# Side-chain substitutions in a minibinder against L-threonylcarbamoyladenylate synthase

Target, L-threonylcarbamoyladenylate synthase from Mycoplasmatota: MINWEKLWLVETDTVCGIGCFFNDCNLDDLYAAKNRNKEKKIMILVGSIQQAESFKQWNKQASKWAKINWPGAHSIIVNNQGFRMPNSEKLCNFLLKNGPMYLTSANISGEPTLSLKQAKKVFKNISNFVKIEPENITNNPSSIYDLNKKIFYR

Starting binder, 82 residues: QEEEEEEEEEEEKEEYRRQINSYRRLKRSHQRAKEEVERKRRENGGGADEEEEEEDREMIEMFQHFVDYFQRRIEELQRKLQ

Predicted structure:
Amino acid sequence: MINWEKLWLVETDTVCGIGCFFNDCNLDDLYAAKNRNKEKKIMILVGSIQQAESFKQWNKQASKWAKINWPGAHSIIVNNQGFRMPNSEKLCNFLLKNGPMYLTSANISGEPTLSLKQAKKVFKNISNFVKIEPENITNNPSSIYDLNKKIFYR
Amino acid sequence: QEEEEEEEEEEEKEEYRRQINSYRRLKRSHQRAKEEVERKRRENGGGADEEEEEEDREMIEMFQHFVDYFQRRIEELQRKLQ
């Protein structure tokens, strides 16, 4: 049974996301809600580079990269864990106050991305929402670079 | 109706132009970061240990990889404007 109380629908500078706090969620609930393959990793959104630096996967090379690219629509995978600092002051402040967040696109896996309004209709059991500055929303997904494999996934 | 379609096309092309400008800035930033690592290596004259040399090479490679990536994205968007 899915614990919907810890799931969030979150506007981001790229696409609307569904997620839960890194320190306060069961990822099985997120995978089930989205019908996502459990072998697919989920990005961690951070409100600052310093917040990313607290993760054991993180390294010095990633920090130098992040100073150029973040905040922004550019994700990096470091030692099999993805990270992004979104281009939204409201969302970054929310993450700094509440902690980093597992977040993935707010859609049923394999289907088109949704706005927050549309996502509320699809994920009716979720009552936790974050809205951001509307002018910051592009509706284009982030790029993804794997630092260790040295490849772009998009 | 025809005028609305022309406005939508121009708005789309303006978005492509904005993306190109953003990618150009990022490409320049990564090129400058690469050059900074290369400059510091020359100033050290090979006095760094083997691990530091490998880290510098990997950093230069990563920055070059991003320069190339952003250039490809610019070229793709430029074709859409034609």
């Amino acid at each position: 049974m899915i614990n919907w109380e810890k799931l969030w629908l979150v506007e981001t500078d790229t696409v609307c996301g569904i997620g839960c706090f890194f320190n306060d969620c069961n990822l099985d609930d997120l995978y089930a809600a989205k019908n996502r393959n459990k072998e697919k990793k989920i990005m961690i959104l951070v409100g600052s580079i310093q917040q990313a630096e607290s993760f054991k996967q993180w390294n010095k090379q990633a920090s130098k990269w992040a100073k150029i690219n973040w905040p922004g629509a550019h994700s990096i995978i470091v030692n099999n864990q993805g990270f992004r600092m979104p281009n939204s002051e409201k969302l970054c402040n929310f993450l700094l106050k509440n902690g980093p967040m597992y977040l993935t696109s707010a859609n049923i896996s394999g289907e088109p991305t949704l706005s927050l309004k549309q996502a509320k209709k699809v994920f009716k059991n979720i009552s936790n929402f974050v809205k951001i500055e509307p002018e910051n929303i592009t509706n284009n997904p982030s790029s993804i670079y794997d630092l260790n494999k040295k490849i772009f996934y998009r | 109706q025809e005028e609305e379609e022309e406005e939508e096309e121009e708005e789309e092309k303006e978005e492509y132009r904005r993306q190109i400008n953003s990618y150009r800035r990022l490409k320049r930033s990564h090129q400058r970061a690469k050059e900074e690592v290369e400059r510091k290596r020359r100033e050290n004259g090979g006095g760094a240990d083997e691990e530091e040399e490998e880290e510098d090479r990997e950093m230069i490679e990563m920055f070059q990889h991003f320069v190339d990536y952003f250039q490809r994205r610019i070229e793709e968007l430029q074709r859409k404007l034609q």

The target site comprised a helical stretch (Lys60, Gln61, Lys64, Trp65, Ile68, Asn69), strand residues (His74, Ser143, Tyr145, Lys150, Phe152, Arg154) and loop residues (Thr138, Asn140, Leu147). The binder met it mainly through its second helix, assisted by Leu26 and His30 on the first. All structures and binding outcomes were computational predictions, not assay measurements.

Each trial applied substitutions to the current lead, initially the starting binder.

## Trial 1

Changing Ala33 to Leu, Met62 to Gln and Phe66 to Val caused a large predicted loss of complex formation. No reliable binding pose emerged. Met62 and Phe66 had both packed against target Trp65 and Tyr145, a surface that polar Gln and short Val probably covered poorly. Ala33 had only grazed target Ile68.

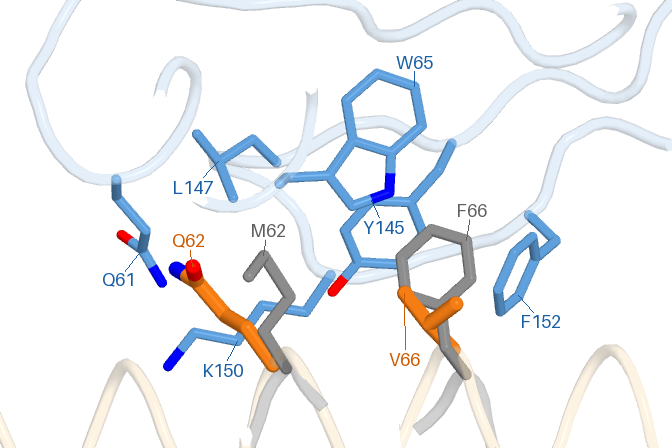
Binder Met62 to Gln and Phe66 to Val, overlaid on the lead's pose near target Trp65, Tyr145 and Phe152, with old side chains gray, new ones orange and target residues blue. These views use one predicted model apiece and draw its polar contacts as dashes; some don't hold up in repeat predictions, and the text doesn't count them.

## Trial 2

With Phe66 to Leu, Tyr69 to His and Phe70 to Leu, predicted binding trailed that of the current lead. Leu66 retained the packing on target Trp65, Tyr145 and Phe152. His69 kept target Phe152 but lost Ser143 and Arg154, while Leu70 gave up target His74. The smaller side chains at 69 and 70 apparently lacked reach.

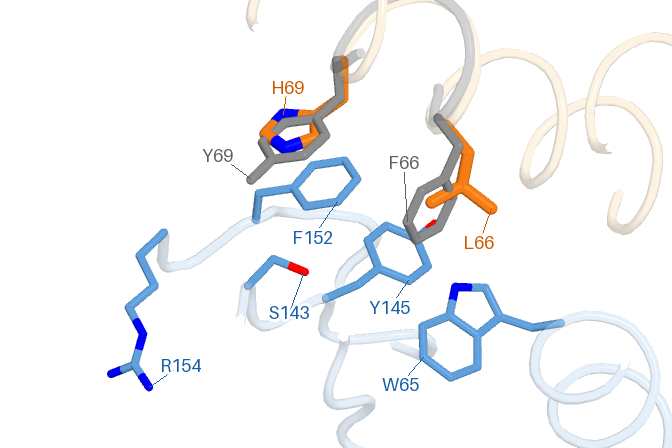
Binder Phe66 to Leu and Tyr69 to His beside target Trp65, Phe152 and Arg154.

## Trial 3

After Glu61 to Gln, His65 to Leu and Tyr69 to Leu, modelled engagement of the target waned sharply. The complex could not be placed with confidence. The substitutions removed the groups behind a salt bridge to target Lys150 and hydrogen bonds to target Tyr145 and the Arg154 backbone, although their individual costs were unresolved.

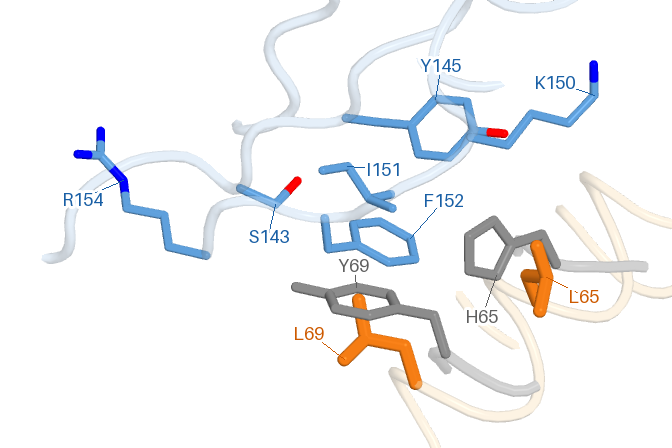
Binder Tyr69 to Leu and His65 to Leu near target Tyr145, Lys150 and Phe152.

## Trial 4

The variant carrying Leu26 to Thr, Glu61 to Asp and Phe66 to Arg was predicted to bind far worse than the current lead. Its pose was uncertain. Arg plausibly brought an unfavorable charge to the target's aromatic patch, while the shorter Thr and Asp may have fallen short of target His74 and Lys150, respectively.

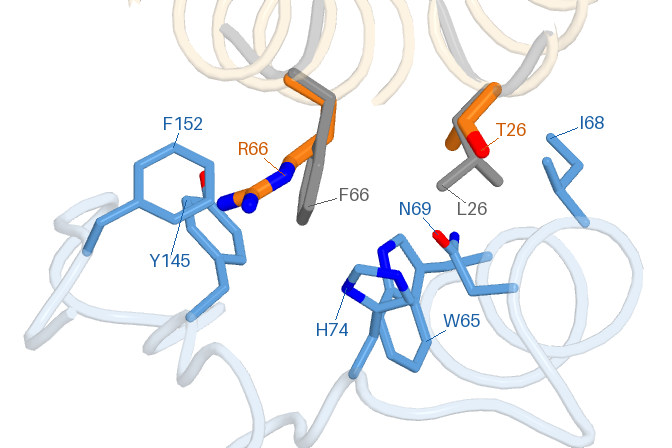
Binder Phe66 to Arg and Leu26 to Thr, overlaid on the lead's pose near target Trp65, His74 and Tyr145.

## Trial 5

Combining His30 to Gln, Met59 to Ile and Phe66 to Trp greatly impaired predicted complex formation. No dependable arrangement was found. His30 had packed on target Ile68 and hydrogen-bonded to Asn69, and Met59 had rested on target Gln61 and Lys64. Those contacts may have suffered, or Trp may have crowded the aromatic patch.

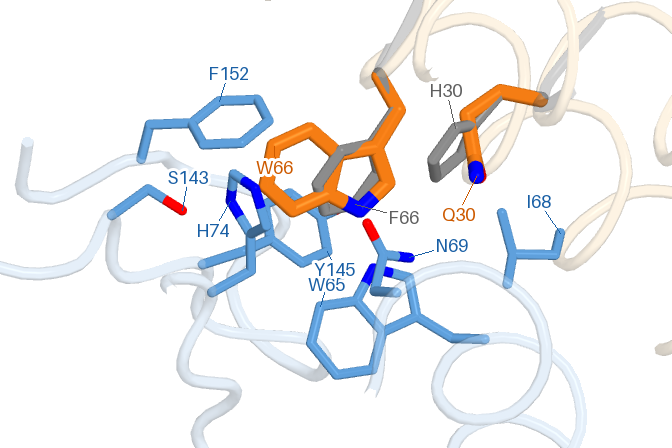
Binder Phe66 to Trp and His30 to Gln, overlaid on the lead's pose near target Trp65, Ile68 and Asn69.

## Trial 6

For Glu58 to Tyr, Met62 to Tyr and Tyr69 to Ile, computed binding fell far behind the current lead. The model did not settle on a pose. Flexible Met62 had fitted among target Gln61, Trp65, Tyr145 and Leu147, where a rigid ring might not. Glu58 had made a backbone hydrogen bond with target Gln61, and Ile69 offered less surface than Tyr.

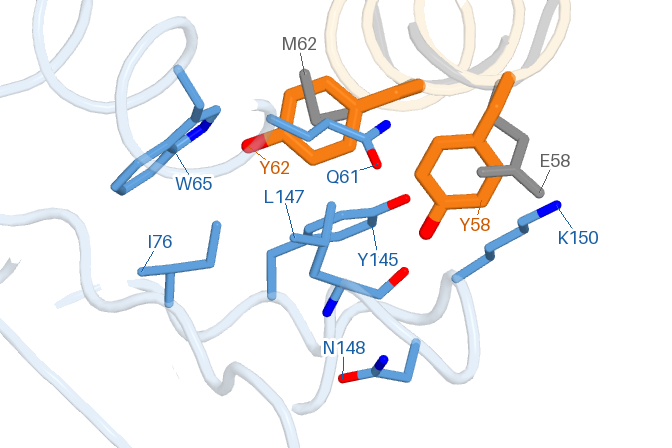
Binder Met62 to Tyr and Glu58 to Tyr, overlaid on the lead's pose near target Gln61, Trp65 and Leu147.

## Trial 7

With Ser29 to Trp, Ala33 to Val and Met59 to His, predicted engagement dropped steeply. The binder's placement was unreliable. Ser29 and Ala33 had only brushed target Ile68, so larger residues could have filled a gap, but may instead have obstructed the first helix's approach. His59 may also have disturbed packing on target Lys64.

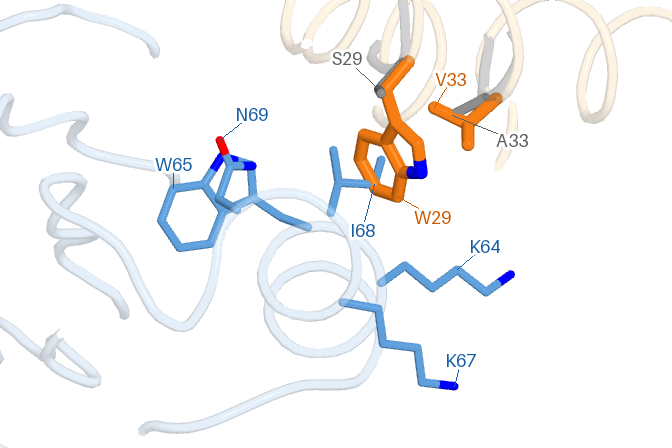
Binder Ser29 to Trp and Ala33 to Val, overlaid on the lead's pose near target Lys64 and Ile68.

## Trial 8

The Glu61 to Ala, Phe66 to Trp and Tyr69 to Phe variant bound much less well than the current lead in the prediction. No credible pose resulted. Ala could not form the salt bridge with target Lys150, and Phe lacked the Tyr hydroxyl. Trp66 recurred from trial 5, consistent with excess bulk against target Trp65, Tyr145 and Phe152.

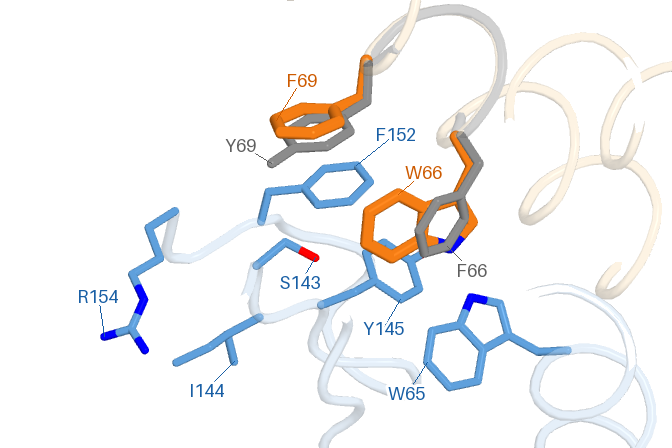
Binder Phe66 to Trp and Tyr69 to Phe, overlaid on the lead's pose near target Trp65, Tyr145 and Phe152.

## Trial 9

Changing Glu12 to Asp, Phe66 to Met and Tyr69 to Phe produced a large predicted gain in complex formation. Met66 kept the packing on target Trp65, Tyr145 and Phe152, perhaps conforming to these rings more readily than Phe. Phe69 retained target Ser143 and Phe152 but released Arg154, so that hydrogen bond was dispensable here. Position 12 made no stable target contact before or after.

Elsewhere, binder Glu55 gained a salt bridge with target Lys60, and Met62 lost its contact with target Tyr145. No single substitution could be credited, and all three were carried forward in the new lead.

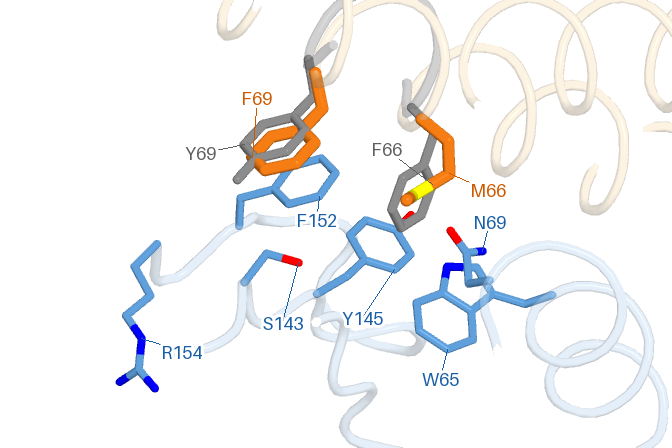
Binder Phe66 to Met and Tyr69 to Phe beside target Trp65, Ser143, Tyr145 and Phe152.

## Trial 10

With Glu58 to Ile, Phe69 to Trp and Arg73 to Leu, predicted binding lagged far behind the current lead. Ile58 packed on target Gln61 in place of the backbone hydrogen bond. Trp69 kept target Ser143 and Phe152 and added Arg154, while Leu73 lost a marginal contact with that arginine. These modest changes did not explain the size of the decline.

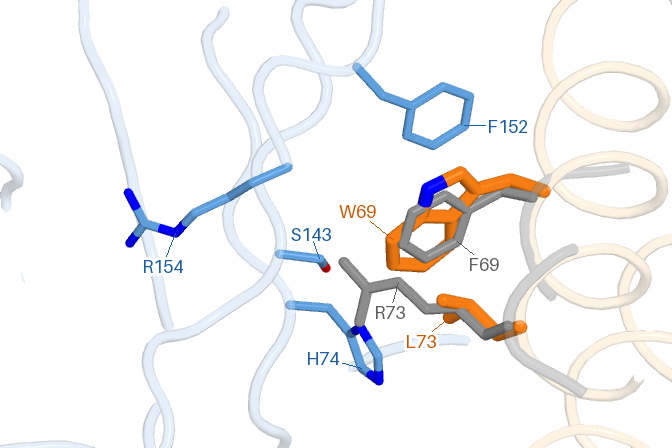
Binder Phe69 to Trp and Arg73 to Leu near target Ser143, Phe152 and Arg154.

## Trial 11

After Met59 to Gln, Glu61 to Pro and Arg72 to Tyr, modelled engagement weakened greatly. The pose was poorly defined. Proline lacks a backbone amide hydrogen and probably distorted the second helix where Glu61 had met target Lys150. Met59 had packed on target Gln61 and Lys64, whereas Arg72 had scarcely reached target Phe152.

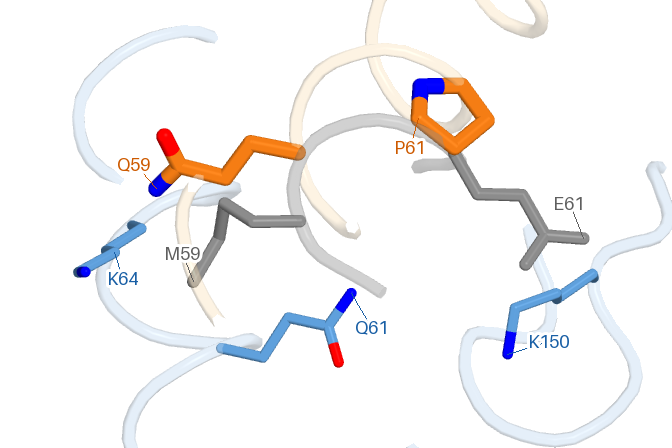
Binder Met59 to Gln and Glu61 to Pro near target Gln61, Lys64 and Lys150.

## Trial 12

The Leu26 to Met, Glu55 to Lys and Glu58 to Gln variant was predicted to bind far worse than the current lead. No trustworthy complex emerged. Charge reversal at 55 likely turned the salt bridge with target Lys60 into repulsion. The milder changes, facing target His74 and Gln61, could not be assessed separately.

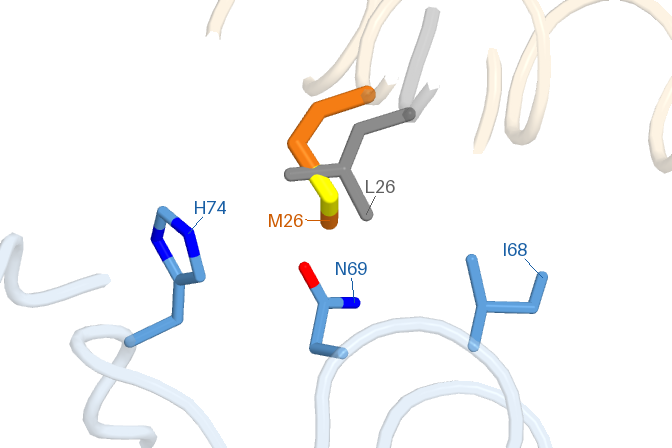
Binder Leu26 to Met near target Ile68, Asn69 and His74.

## Trial 13

Combining Gln19 to Met, Leu26 to Ala and His65 to Leu sharply reduced predicted complex formation. The binding geometry remained unresolved. Ala probably could not reach target His74, and Leu65 could not hydrogen-bond to target Tyr145, though neither effect was isolated. Gln19 had lain at the margin, near target Asn140.

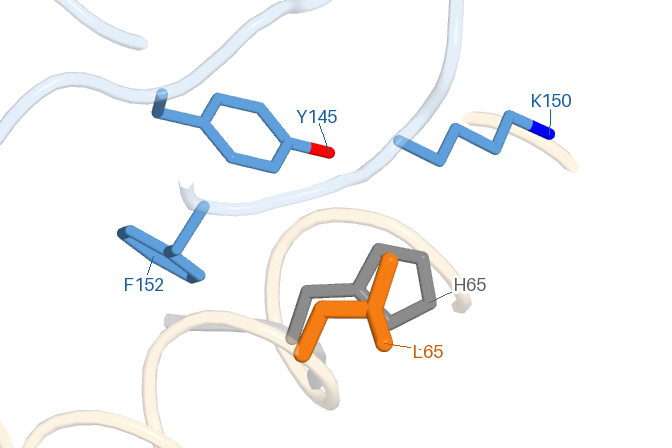
Binder His65 to Leu beside target Tyr145, Lys150 and Phe152.

## Trial 14

For Met62 to Glu, Phe63 to Tyr and Phe69 back to Tyr, computed binding fell well below the current lead. The binder could not be reliably positioned. Burying a carboxylate against target Trp65 and Leu147 was the likeliest penalty. The added hydroxyls also made the side chains facing target Ile68 and Phe152 more polar.

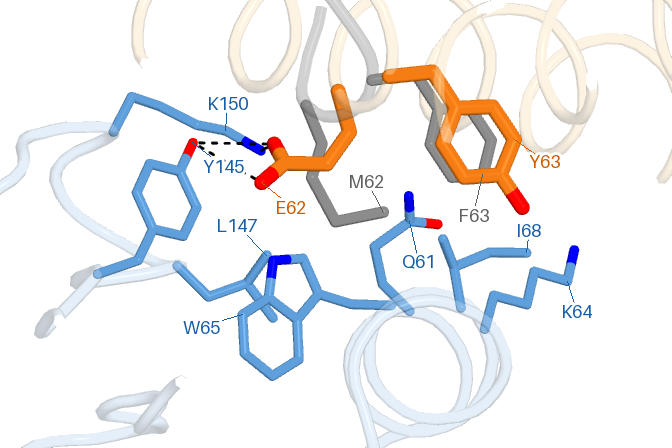
Binder Met62 to Glu and Phe63 to Tyr near target Trp65, Ile68 and Leu147.

## Trial 15

With Met59 to Tyr, Phe63 to Leu and Met66 to Val, predicted engagement declined steeply. Val66 kept target Phe152 but lost Trp65 and Tyr145, Leu63 only skimmed target Ile68, and Tyr59 kept target Lys64 but lost Gln61.

Binder Met62 shifted from target Gln61 and Leu147 to Tyr145, the backbone hydrogen bond with target Gln61 passed from Glu58 to Glu55, and binder Glu15 gained a hydrogen bond to target Asn140. These new contacts apparently could not offset the thinner hydrophobic packing.

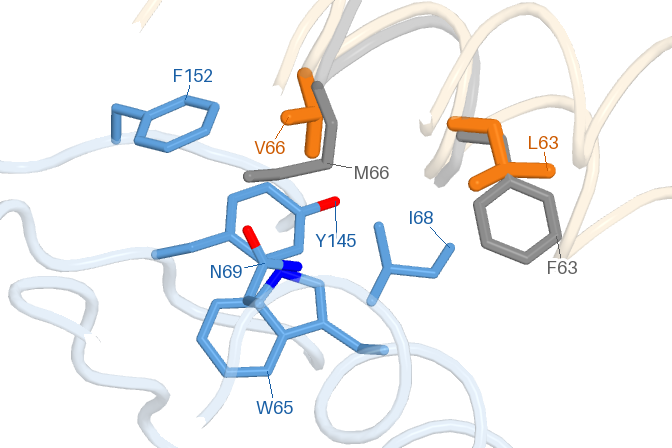
Binder Met66 to Val and Phe63 to Leu beside target Trp65, Ile68 and Phe152.

## Trial 16

The Met66 to Ser, Phe69 to Leu and Phe70 to Trp variant was expected to bind much more weakly than the current lead. Its placement was doubtful. Ser66 and Leu69 probably left the target's aromatic patch underpacked, and Trp70 may have crowded target His74.

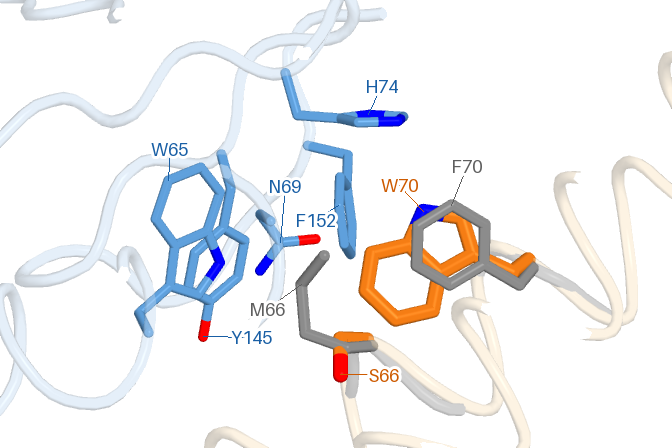
Binder Met66 to Ser and Phe70 to Trp, overlaid on the lead's pose near target Trp65, His74 and Tyr145.

## Trial 17

Changing Glu55 to Thr, Phe70 to Thr and Arg73 to Asp caused a large predicted loss of complex formation. No convincing pose was obtained. The substitutions removed the charge paired with target Lys60 and the ring resting on target His74, plausibly loosening both ends of the interface. Arg73 had hardly contacted target Arg154.

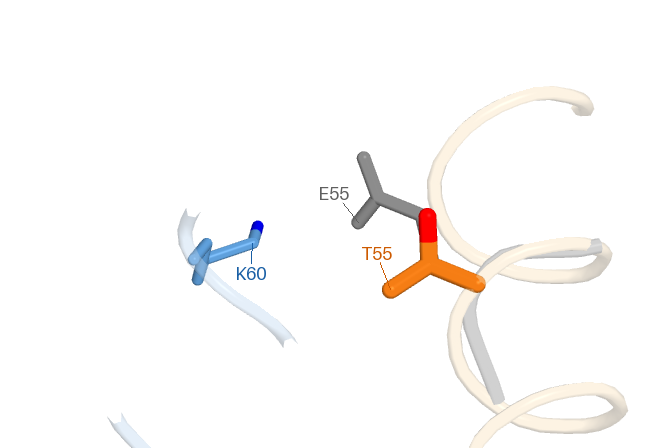
Binder Glu55 to Thr, overlaid on the lead's pose near target Lys60.

## Trial 18

With Ile20 to Val, Met59 to Asp and His65 to Ile, predicted binding surpassed that of the current lead. Asp59 lost target Gln61 but kept its packing on Lys64 and added a salt bridge to it, suiting this lysine-rich edge. Ile65 gave up the hydrogen bond to target Tyr145 and the contact with Lys150, packing instead on Tyr145 and Phe152. Position 20 stayed off the interface.

The hydrogen bond from binder His65 was therefore not essential, and the losses with Leu65 may have reflected side-chain shape or the accompanying substitutions. All three changes were kept, with their separate contributions unknown.

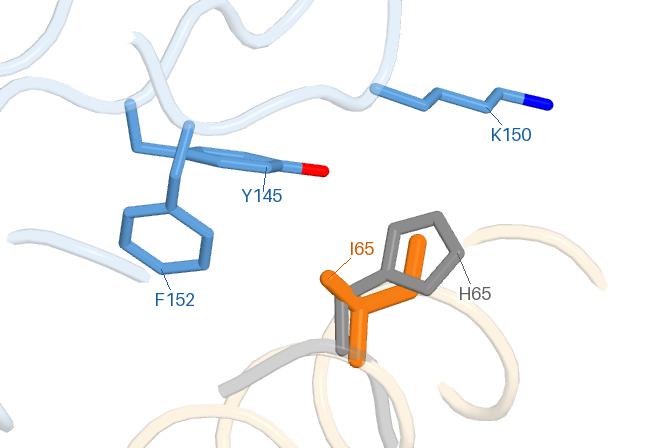
Binder His65 to Ile beside target Tyr145, Lys150 and Phe152.

## Final design and requirements of the site

The best design combined the substitutions of trials 9 and 18. It was predicted to bind far better than the starting binder, with a confidently modelled interface.

Final binder: QEEEEEEEEEEDKEEYRRQVNSYRRLKRSHQRAKEEVERKRRENGGGADEEEEEEDREDIEMFQIMVDFFQRRIEELQRKLQ

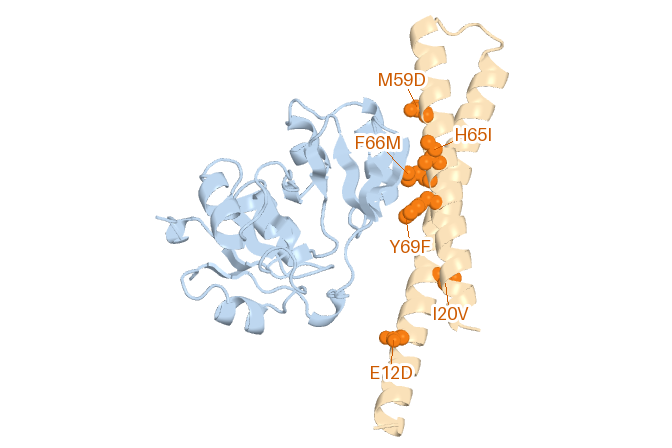
The final complex, with the target pale blue, the binder pale orange and side chains differing from the start as orange spheres.

The predictions favored a hydrophobic center on the binder's second helix. Flexible Met62 covered target Gln61, Trp65 and Leu147, and Met66 spanned target Trp65, Tyr145 and Phe152. Ile65 and Phe69 extended this packing over the target's strands. Alongside, binder Phe63, Phe70 and Leu26 covered target Ile68 and His74, and His30 hydrogen-bonded to target Asn69.

At the rim, the predictions favored acidic side chains facing the target's lysines: Glu55 with Lys60 and Lys64, Asp59 with Lys64, and Glu61 with Lys150. Binder Glu58 retained its backbone hydrogen bond with target Gln61.

They disfavored designs with polar or charged residues at binder positions 62 and 66, Val or Trp at 66, smaller side chains at 26, 63, 69 or 70, added bulk at 29 and 33, loss of the acid at 55 or 61, or proline within the second helix. Because every trial combined substitutions, these preferences remained inferences from groups of changes.